# Reading mutations in a minibinder against a TfoX N-terminal domain protein

Target, a TfoX N-terminal domain-containing protein from Bacteroidota: MTPAELYFTTLIELIPDAQPGKMFGALCMKMPNGKSGAMFWKDHLVVRLQGKEMEMALALSGARIFEPMEGRPMNGWVQVPFAHKNKWMAFAKQSAATAALLEKKPAKKKK

Starting binder, 64 residues: QEFGLSEEEFRELLRELFDEFIDFAETMEADPKYEEEFMSMDPRELLRELIKLKRSFDPNFLNQ

Structure prediction before any mutation:
């Protein structure tokens, strides 16, 4: 477990209503509606932001639109390096609060 | 690359990874375009790409 991953696990305990979960084996914050509030990826915090908050995150050195595979960015999500760990709590709180307001993912009717 | 899998193991892994990918995309509210690129691939290409995605999150997946 890297220092970044350990720090992310402490954030989960501090973010309202967040619970630990997994996404492709990577640690994430699951909200009560089943949506991801934040995710941990390669010593980055991955958060959903928009508007001014997204612009603020993208202005940080090394931050960029989340690109888990080369050439396949996930618009709306930003990856924030551990070098900016002092910003992680504020971004994670914003991302989790926004995610918690989304509609619950509908259950599949078939299969 | 077959990763040492029988045809049956290949189909099972592909289904499992694809289901995990769909759950990932829905949970993250990914753009539908993100899914469409994967759905246009033939099965062997799709498995390779899904393994790459899985390894992006879990570098030791299918490693010794």
């Amino acid at each position: 477990m890297t220092p970044a991953e350990l720090y992310f696990t402490t954030l989960i305990e501090l973010i309202p209503d967040a619970q630990p979960g997994k996404m492709f084996g990577a640690l994430c914050m699951k909200m009560p509606n089943g949506k991801s509030g934040a995710m941990f990826w390669k010593d980055h915090l991955v958060v959903r932001l928009q508007g001014k908050e997204m612009e603020m995150a993208l202005a940080l050195s090394g931050a960029r639109i989340f690109e888990p595979m080369e050439g396949r960015p996930m618009n709306g999500w930003v990856q924030v390096p551990f070098a900016h760990k002092n910003k992680w709590m504020a971004f994670a709180k914003q991302s989790a609060a926004t995610a918690a307001l989304l509609e619950k993912k509908p259950a599949k009717k078939k299969k | 690359q077959e990763f040492g899998l029988s045809e049956e193991e290949f189909r099972e892994l592909l289904r499992e990874l694809f289901d995990e990918f769909i759950d990932f995309a829905e949970t993250m509210e990914a753009d539908p375009k993100y899914e469409e690129e994967f759905m246009s691939m033939d099965p062997r290409e799709l498995l390779r790409e899904l393994i790459k995605l899985k390894r992006s999150f879990d570098p030791n997946f299918l490693n010794q």

The site combines nonpolar target residues (M23, F24, M39, W41, F66, P68, M69, M74, W77) with basic ones (K35, R48, R72), and the binder meets it with three helices. All structures and binding outcomes here are computed predictions, untested by experiment.

Below, residues belong to the binder unless marked as the target's. Each variant is made from the parent sequence, the best design so far.

## 1. E37W

Problem: Does E37W favour or disfavour complex formation?

Solution: Neither; predicted binding is about the same, and the parent sequence stays. In helix 2, E37 forms a salt bridge with target R72, whereas tryptophan rests against that arginine. One contact may compensate for the other.

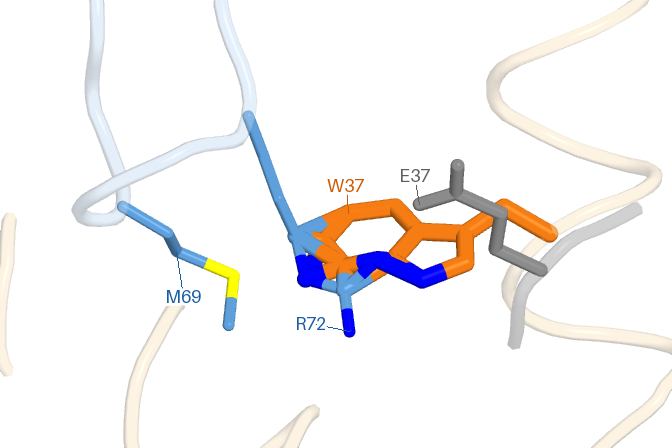
E37W near target M69 and R72, with the old side chain gray, the new one orange and target residues blue. Here and below, any dashes link polar atoms that lie close in one sampled model; a bond that most other predictions lack is treated as absent in the text.

## 2. E29D

Problem: A colleague thinks E29D binds more poorly than the parent sequence. Do you agree?

Solution: No, it is predicted to bind more strongly, and E29D is carried forward. This loop residue stops packing against target K35 but keeps their salt bridge and its contact with target L102. It adds a backbone hydrogen bond to target R48, perhaps because the shorter acid lets the loop settle closer.

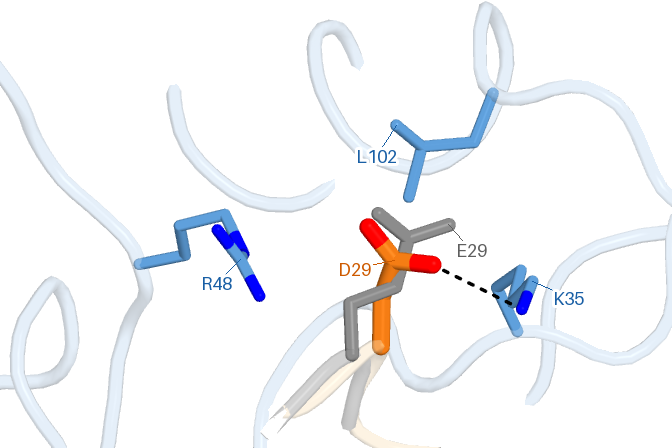
E29D with target K35, R48 and L102.

## 3. T27S/E37D/F38I

Problem: Does T27S/E37D/F38I make a weaker binder?

Solution: Not weaker, just equivalent in prediction, so it is not kept. In helix 1, S27 gives up threonine's packing but adds a hydrogen bond to target S36. D37 loses the salt bridge to target R72, while I38 still meets target M69 and R72. Together, these exchanges appear tolerable.

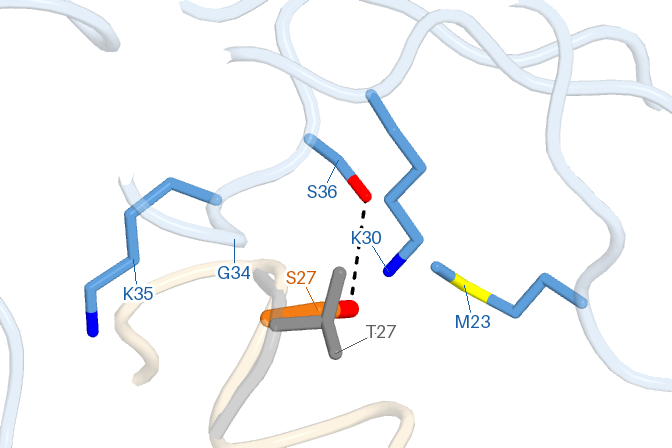
T27S with target M23, K30, K35 and S36.

## 4. K54D

Problem: Rank K54D against the parent sequence: which binds more strongly?

Solution: The parent sequence is predicted to, and it stays. Either helix 3 residue touches target F24, but with aspartate, E49 and K52 leave target M69 and S56 loses a hydrogen bond to target W41. Aspartate, a poor helix former, may unsettle this stretch.

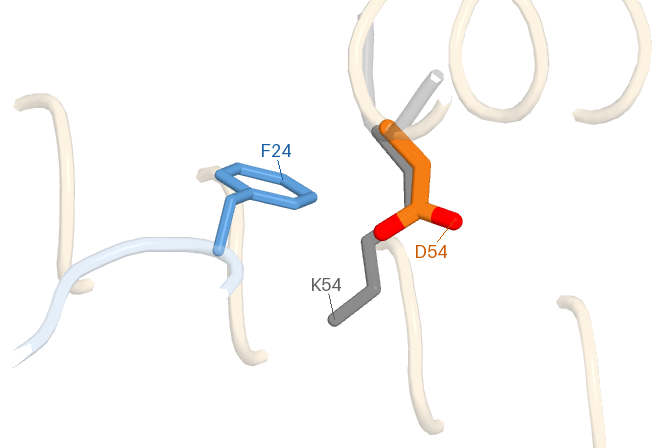
K54D beside target F24.

## 5. F24Y/E45R/D58M

Problem: Is complex formation favoured by F24Y/E45R/D58M?

Solution: Predicted formation is essentially unaffected, and the parent sequence stays. In helix 1, Y24 keeps target M23, F24 and M74 but loses target M39. R45 brings a like charge near target R72, while loop residue M58 gains packing against target F24 and G25. Gains and losses may cancel.

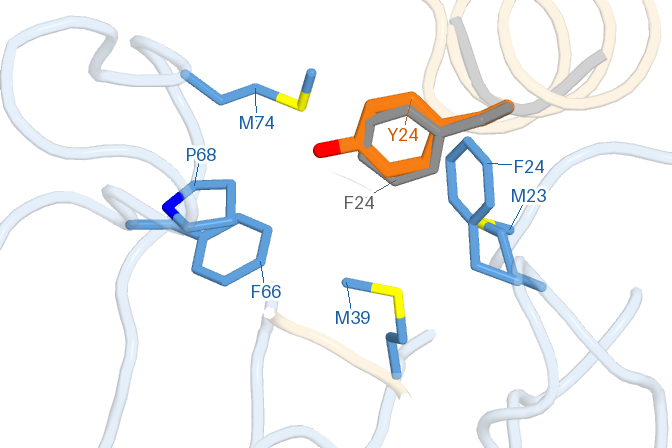
Binder F24Y among target M23, F24, M39 and M74.

## 6. M28Q

Problem: Is it true that M28Q binds more poorly than the parent sequence?

Solution: Yes, predicted binding is weaker, so it is dropped. At the end of helix 1, M28 nestles among target M23, M39, F66, M74 and W77. Glutamine gains a hydrogen bond to target S36 but loses target M23, F66 and the backbone bond to target W77. A neutral amide seems to repay those losses poorly.

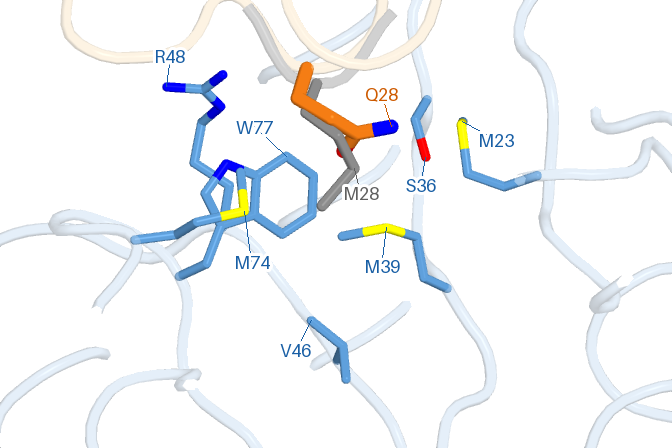
M28Q with target M23, S36, M39, M74 and W77.

## 7. E37K/K54L/F57M

Problem: Might E37K/K54L/F57M weaken the binder?

Solution: No, modelled binding is equivalent, and the parent sequence stays. K37 loses the salt bridge to target R72, and L54 still touches target F24. In helix 3, M57 keeps target F24, A26 and M39 but leaves target W41, F66 and P68. Neither that bridge nor the aromatic ring appears essential.

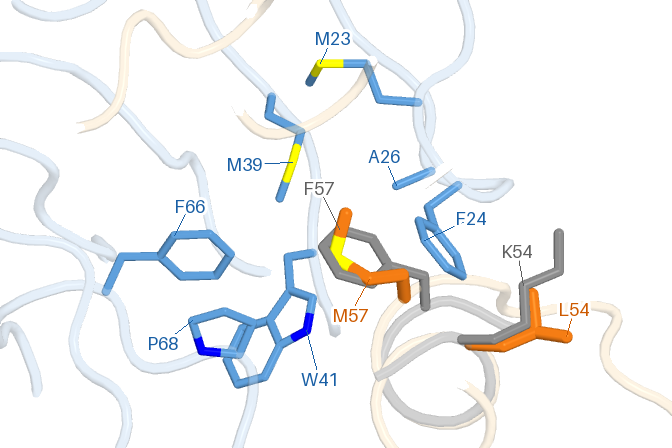
F57M and K54L with target F24, A26, M39 and W41.

## 8. L53Y

Problem: Which binds more strongly, L53Y or the parent sequence?

Solution: Neither; the predictions look equivalent, so leucine stays. Both side chains reach from helix 3 to target F24, P68 and M69, suggesting room for a ring but little reward.

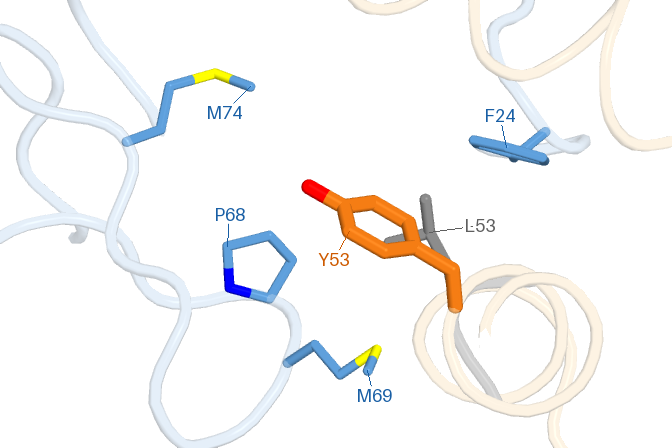
L53Y with target F24, P68, M69 and M74.

## 9. M28W/K54V/S56W

Problem: Does M28W/K54V/S56W favour or disfavour the complex?

Solution: It strongly disfavours the predicted complex and is dropped. W28 reaches target S36 and V46 but loses target M23 and M74, and both it and D29 lose backbone bonds to target R48. In helix 3, W56 trades serine's side-chain hydrogen bonds for packing, while V54 still touches target F24. Bulk may displace polar contacts, though no single mutation can be blamed.

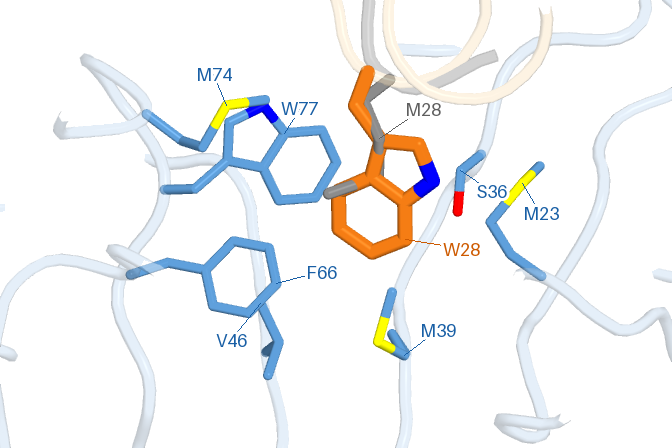
M28W with target S36, M39, V46, F66 and W77.

## 10. D29I/K54I/D58Y

Problem: A colleague expects D29I/K54I/D58Y to bind more poorly. What is your opinion?

Solution: The prediction agrees, by a large margin, and the variant is dropped. No reliable bound arrangement emerges, so its contacts are unknown. Isoleucine cannot reproduce the D29 salt bridge to target K35, a plausible cost, but the other mutations may contribute.

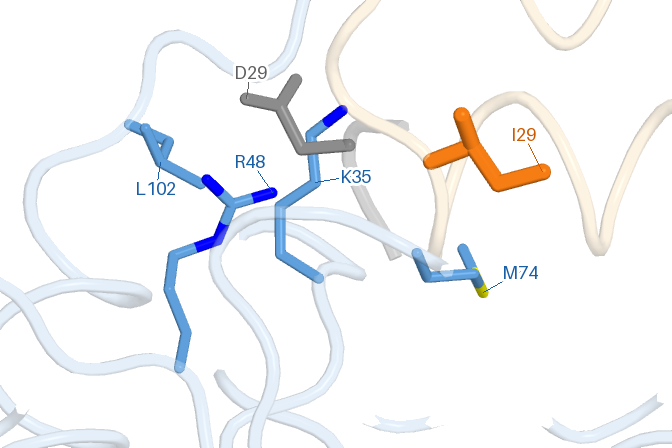
D29I, overlaid on the parent's pose, with target K35, R48, M74 and L102.

## 11. E20G/F38R/D58E

Problem: Would E20G/F38R/D58E make this a weaker binder?

Solution: Yes, weaker in prediction, so the parent sequence stays. In helix 1, G20 nearly loses contact with target F24, which position 58 still only grazes. In helix 2, R38 leaves target M69 and puts positive charge beside target R72. Repulsion, lost packing and glycine's flexibility could all contribute.

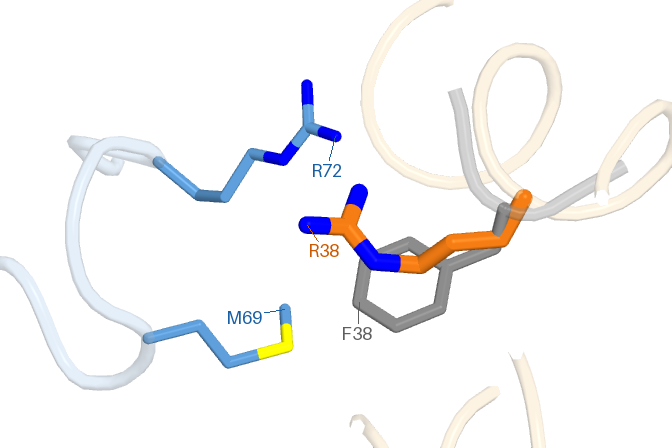
F38R beside target M69 and R72.

## 12. S56R

Problem: Rank S56R against the parent sequence.

Solution: The parent sequence has stronger predicted binding and stays. Arginine keeps a hydrogen bond to the backbone of target P68 but replaces serine's hydrogen bonding to target W41 with packing. The E49 salt bridge to target R72 also goes. A small hydroxyl probably fits better here.

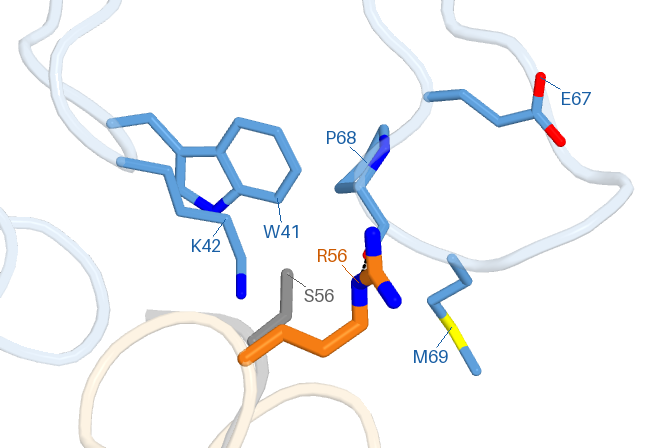
S56R with target W41, K42, P68 and M69.

## 13. F24S/F38K/K52E

Problem: Is complex formation favoured or disfavoured by F24S/F38K/K52E?

Solution: Disfavoured in the prediction, so it is dropped. S24 retains target F24 but loses target M23, M39 and M74, and nearby T27 sheds packing. K38 makes no lasting contact, while E52 still meets target M69. Losing two nonpolar side chains is a likely cause, although their effects cannot be separated.

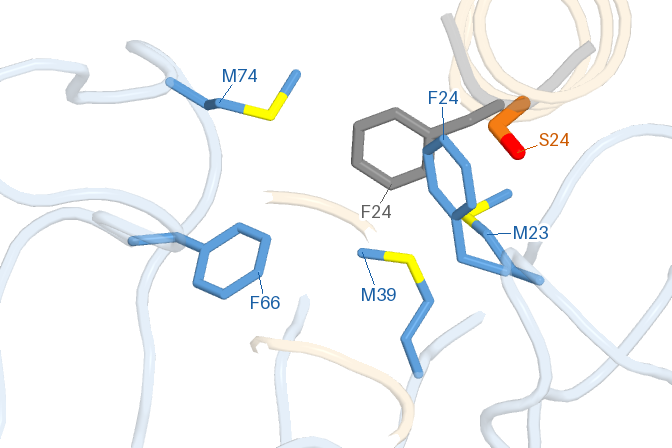
Binder F24S among target M23, F24, M39 and M74.

## 14. M28E/Y34L/F57L

Problem: Does M28E/Y34L/F57L bind more poorly, as a colleague suspects?

Solution: No, computed binding is comparable, and the parent sequence stays. E28 loses some nonpolar contacts but gains hydrogen bonds to target S36 and a salt bridge to target R48. L34 leaves target M74, and L57 leaves target M39, W41 and F66. The charge pair, unavailable to glutamine in variant 6, may compensate.

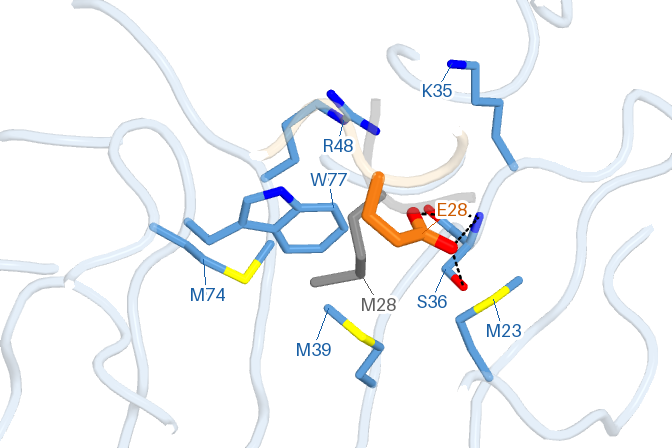
M28E with target M23, S36, R48 and W77.

## 15. E49F

Problem: Can you tell whether E49F weakens the binder?

Solution: Yes, predicted binding is far weaker, so glutamate stays. In helix 3, phenylalanine keeps target M69 but replaces the salt bridge to target R72 with packing, and S56 loses its bond to the backbone of target P68. Variant 3 loses the same bridge without an overall penalty, so that alone does not explain the large drop.

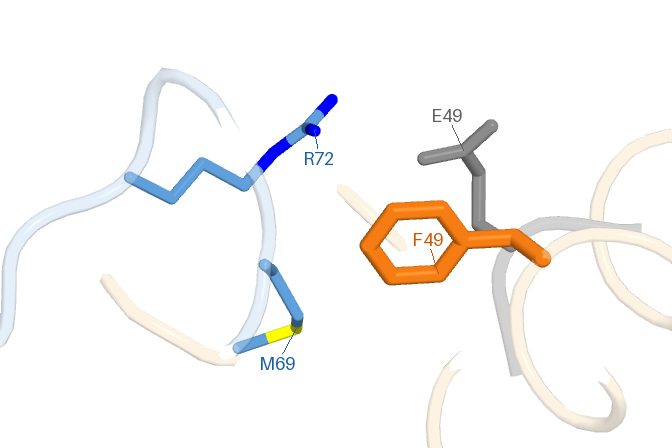
E49F beside target M69 and R72.

## 16. F57M/D58M/N60G

Problem: Which binds more strongly, F57M/D58M/N60G or the parent sequence?

Solution: The variant is predicted to, and all three mutations are carried forward. M57 trades target W41, F66 and P68 for target M23, and F21 now reaches target F24. In the following loop, M58 only brushes target F24 and G60 makes no lasting contact. The contacts do not clearly explain the gain, and F57M also occurs in the neutral variant 7.

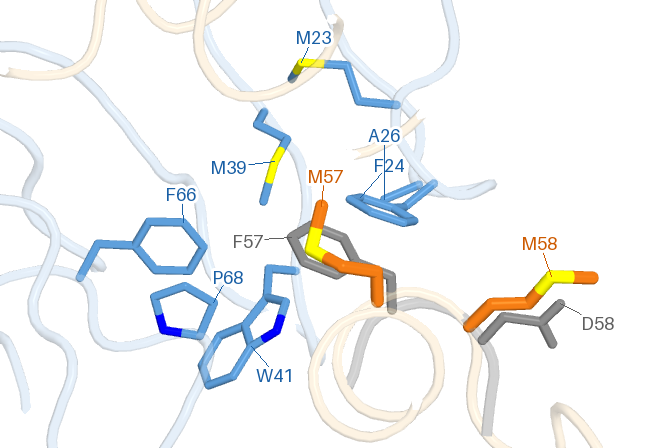
F57M and D58M with target M23, F24, A26 and M39.

## 17. F18E

Problem: Does F18E favour or disfavour complex formation?

Solution: Neither; predicted formation is about the same, and F18 stays. This helix 1 position has no lasting target contact with either side chain, which probably explains its tolerance.

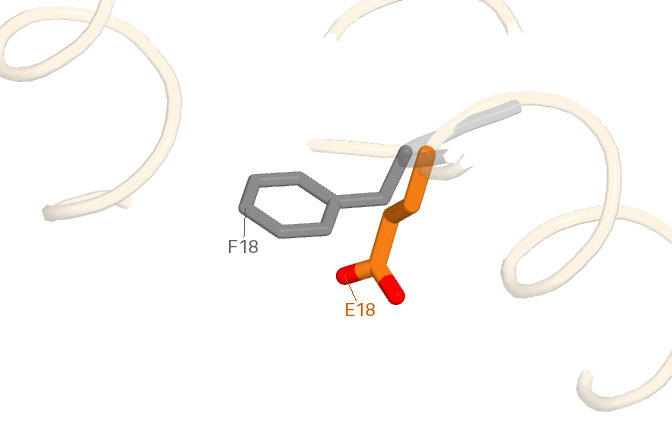
F18E, with no target residue near enough to draw.

## What this target wants

The best design is variant 16, which carries E29D/F57M/D58M/N60G and has a confidently modelled interface, predicted to be far better than the starting one.

Final sequence: QEFGLSEEEFRELLRELFDEFIDFAETMDADPKYEEEFMSMDPRELLRELIKLKRSMMPGFLNQ

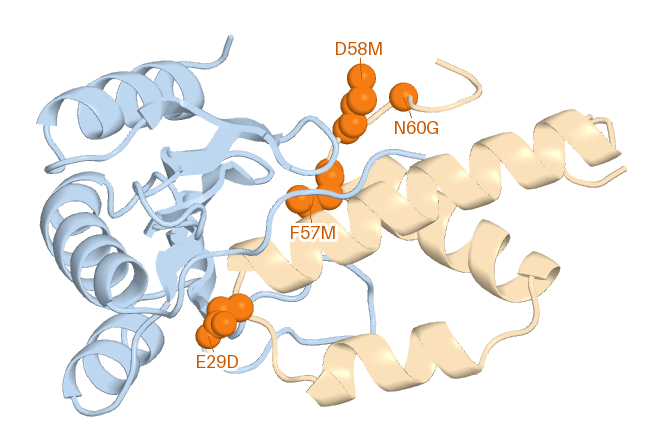
The final complex, with the target pale blue, the binder pale orange and side chains that differ from the start as orange spheres.

The predictions favour nonpolar side chains at binder positions 24, 28, 38, 53 and 57, covering the target's methionines and aromatic rings. Tyrosine is tolerated at 53 and, alongside other mutations, so are tyrosine at 24, isoleucine at 38 and a salt-bridging glutamate at 28. M57, M58 and G60 are favoured as a set.

Around this patch, they favour D29 facing target K35 and R48, E49 facing target R72, and a small S56 hydrogen-bonding to target W41 and P68. Position 37 is permissive.

They disfavour glutamine at 28, phenylalanine at 49, aspartate at 54 and arginine at 56. Less certainly, since the evidence comes from combined mutations, they argue against serine at 24, tryptophan at 28 or 56, losing the acid at 29, and positive charge at 38.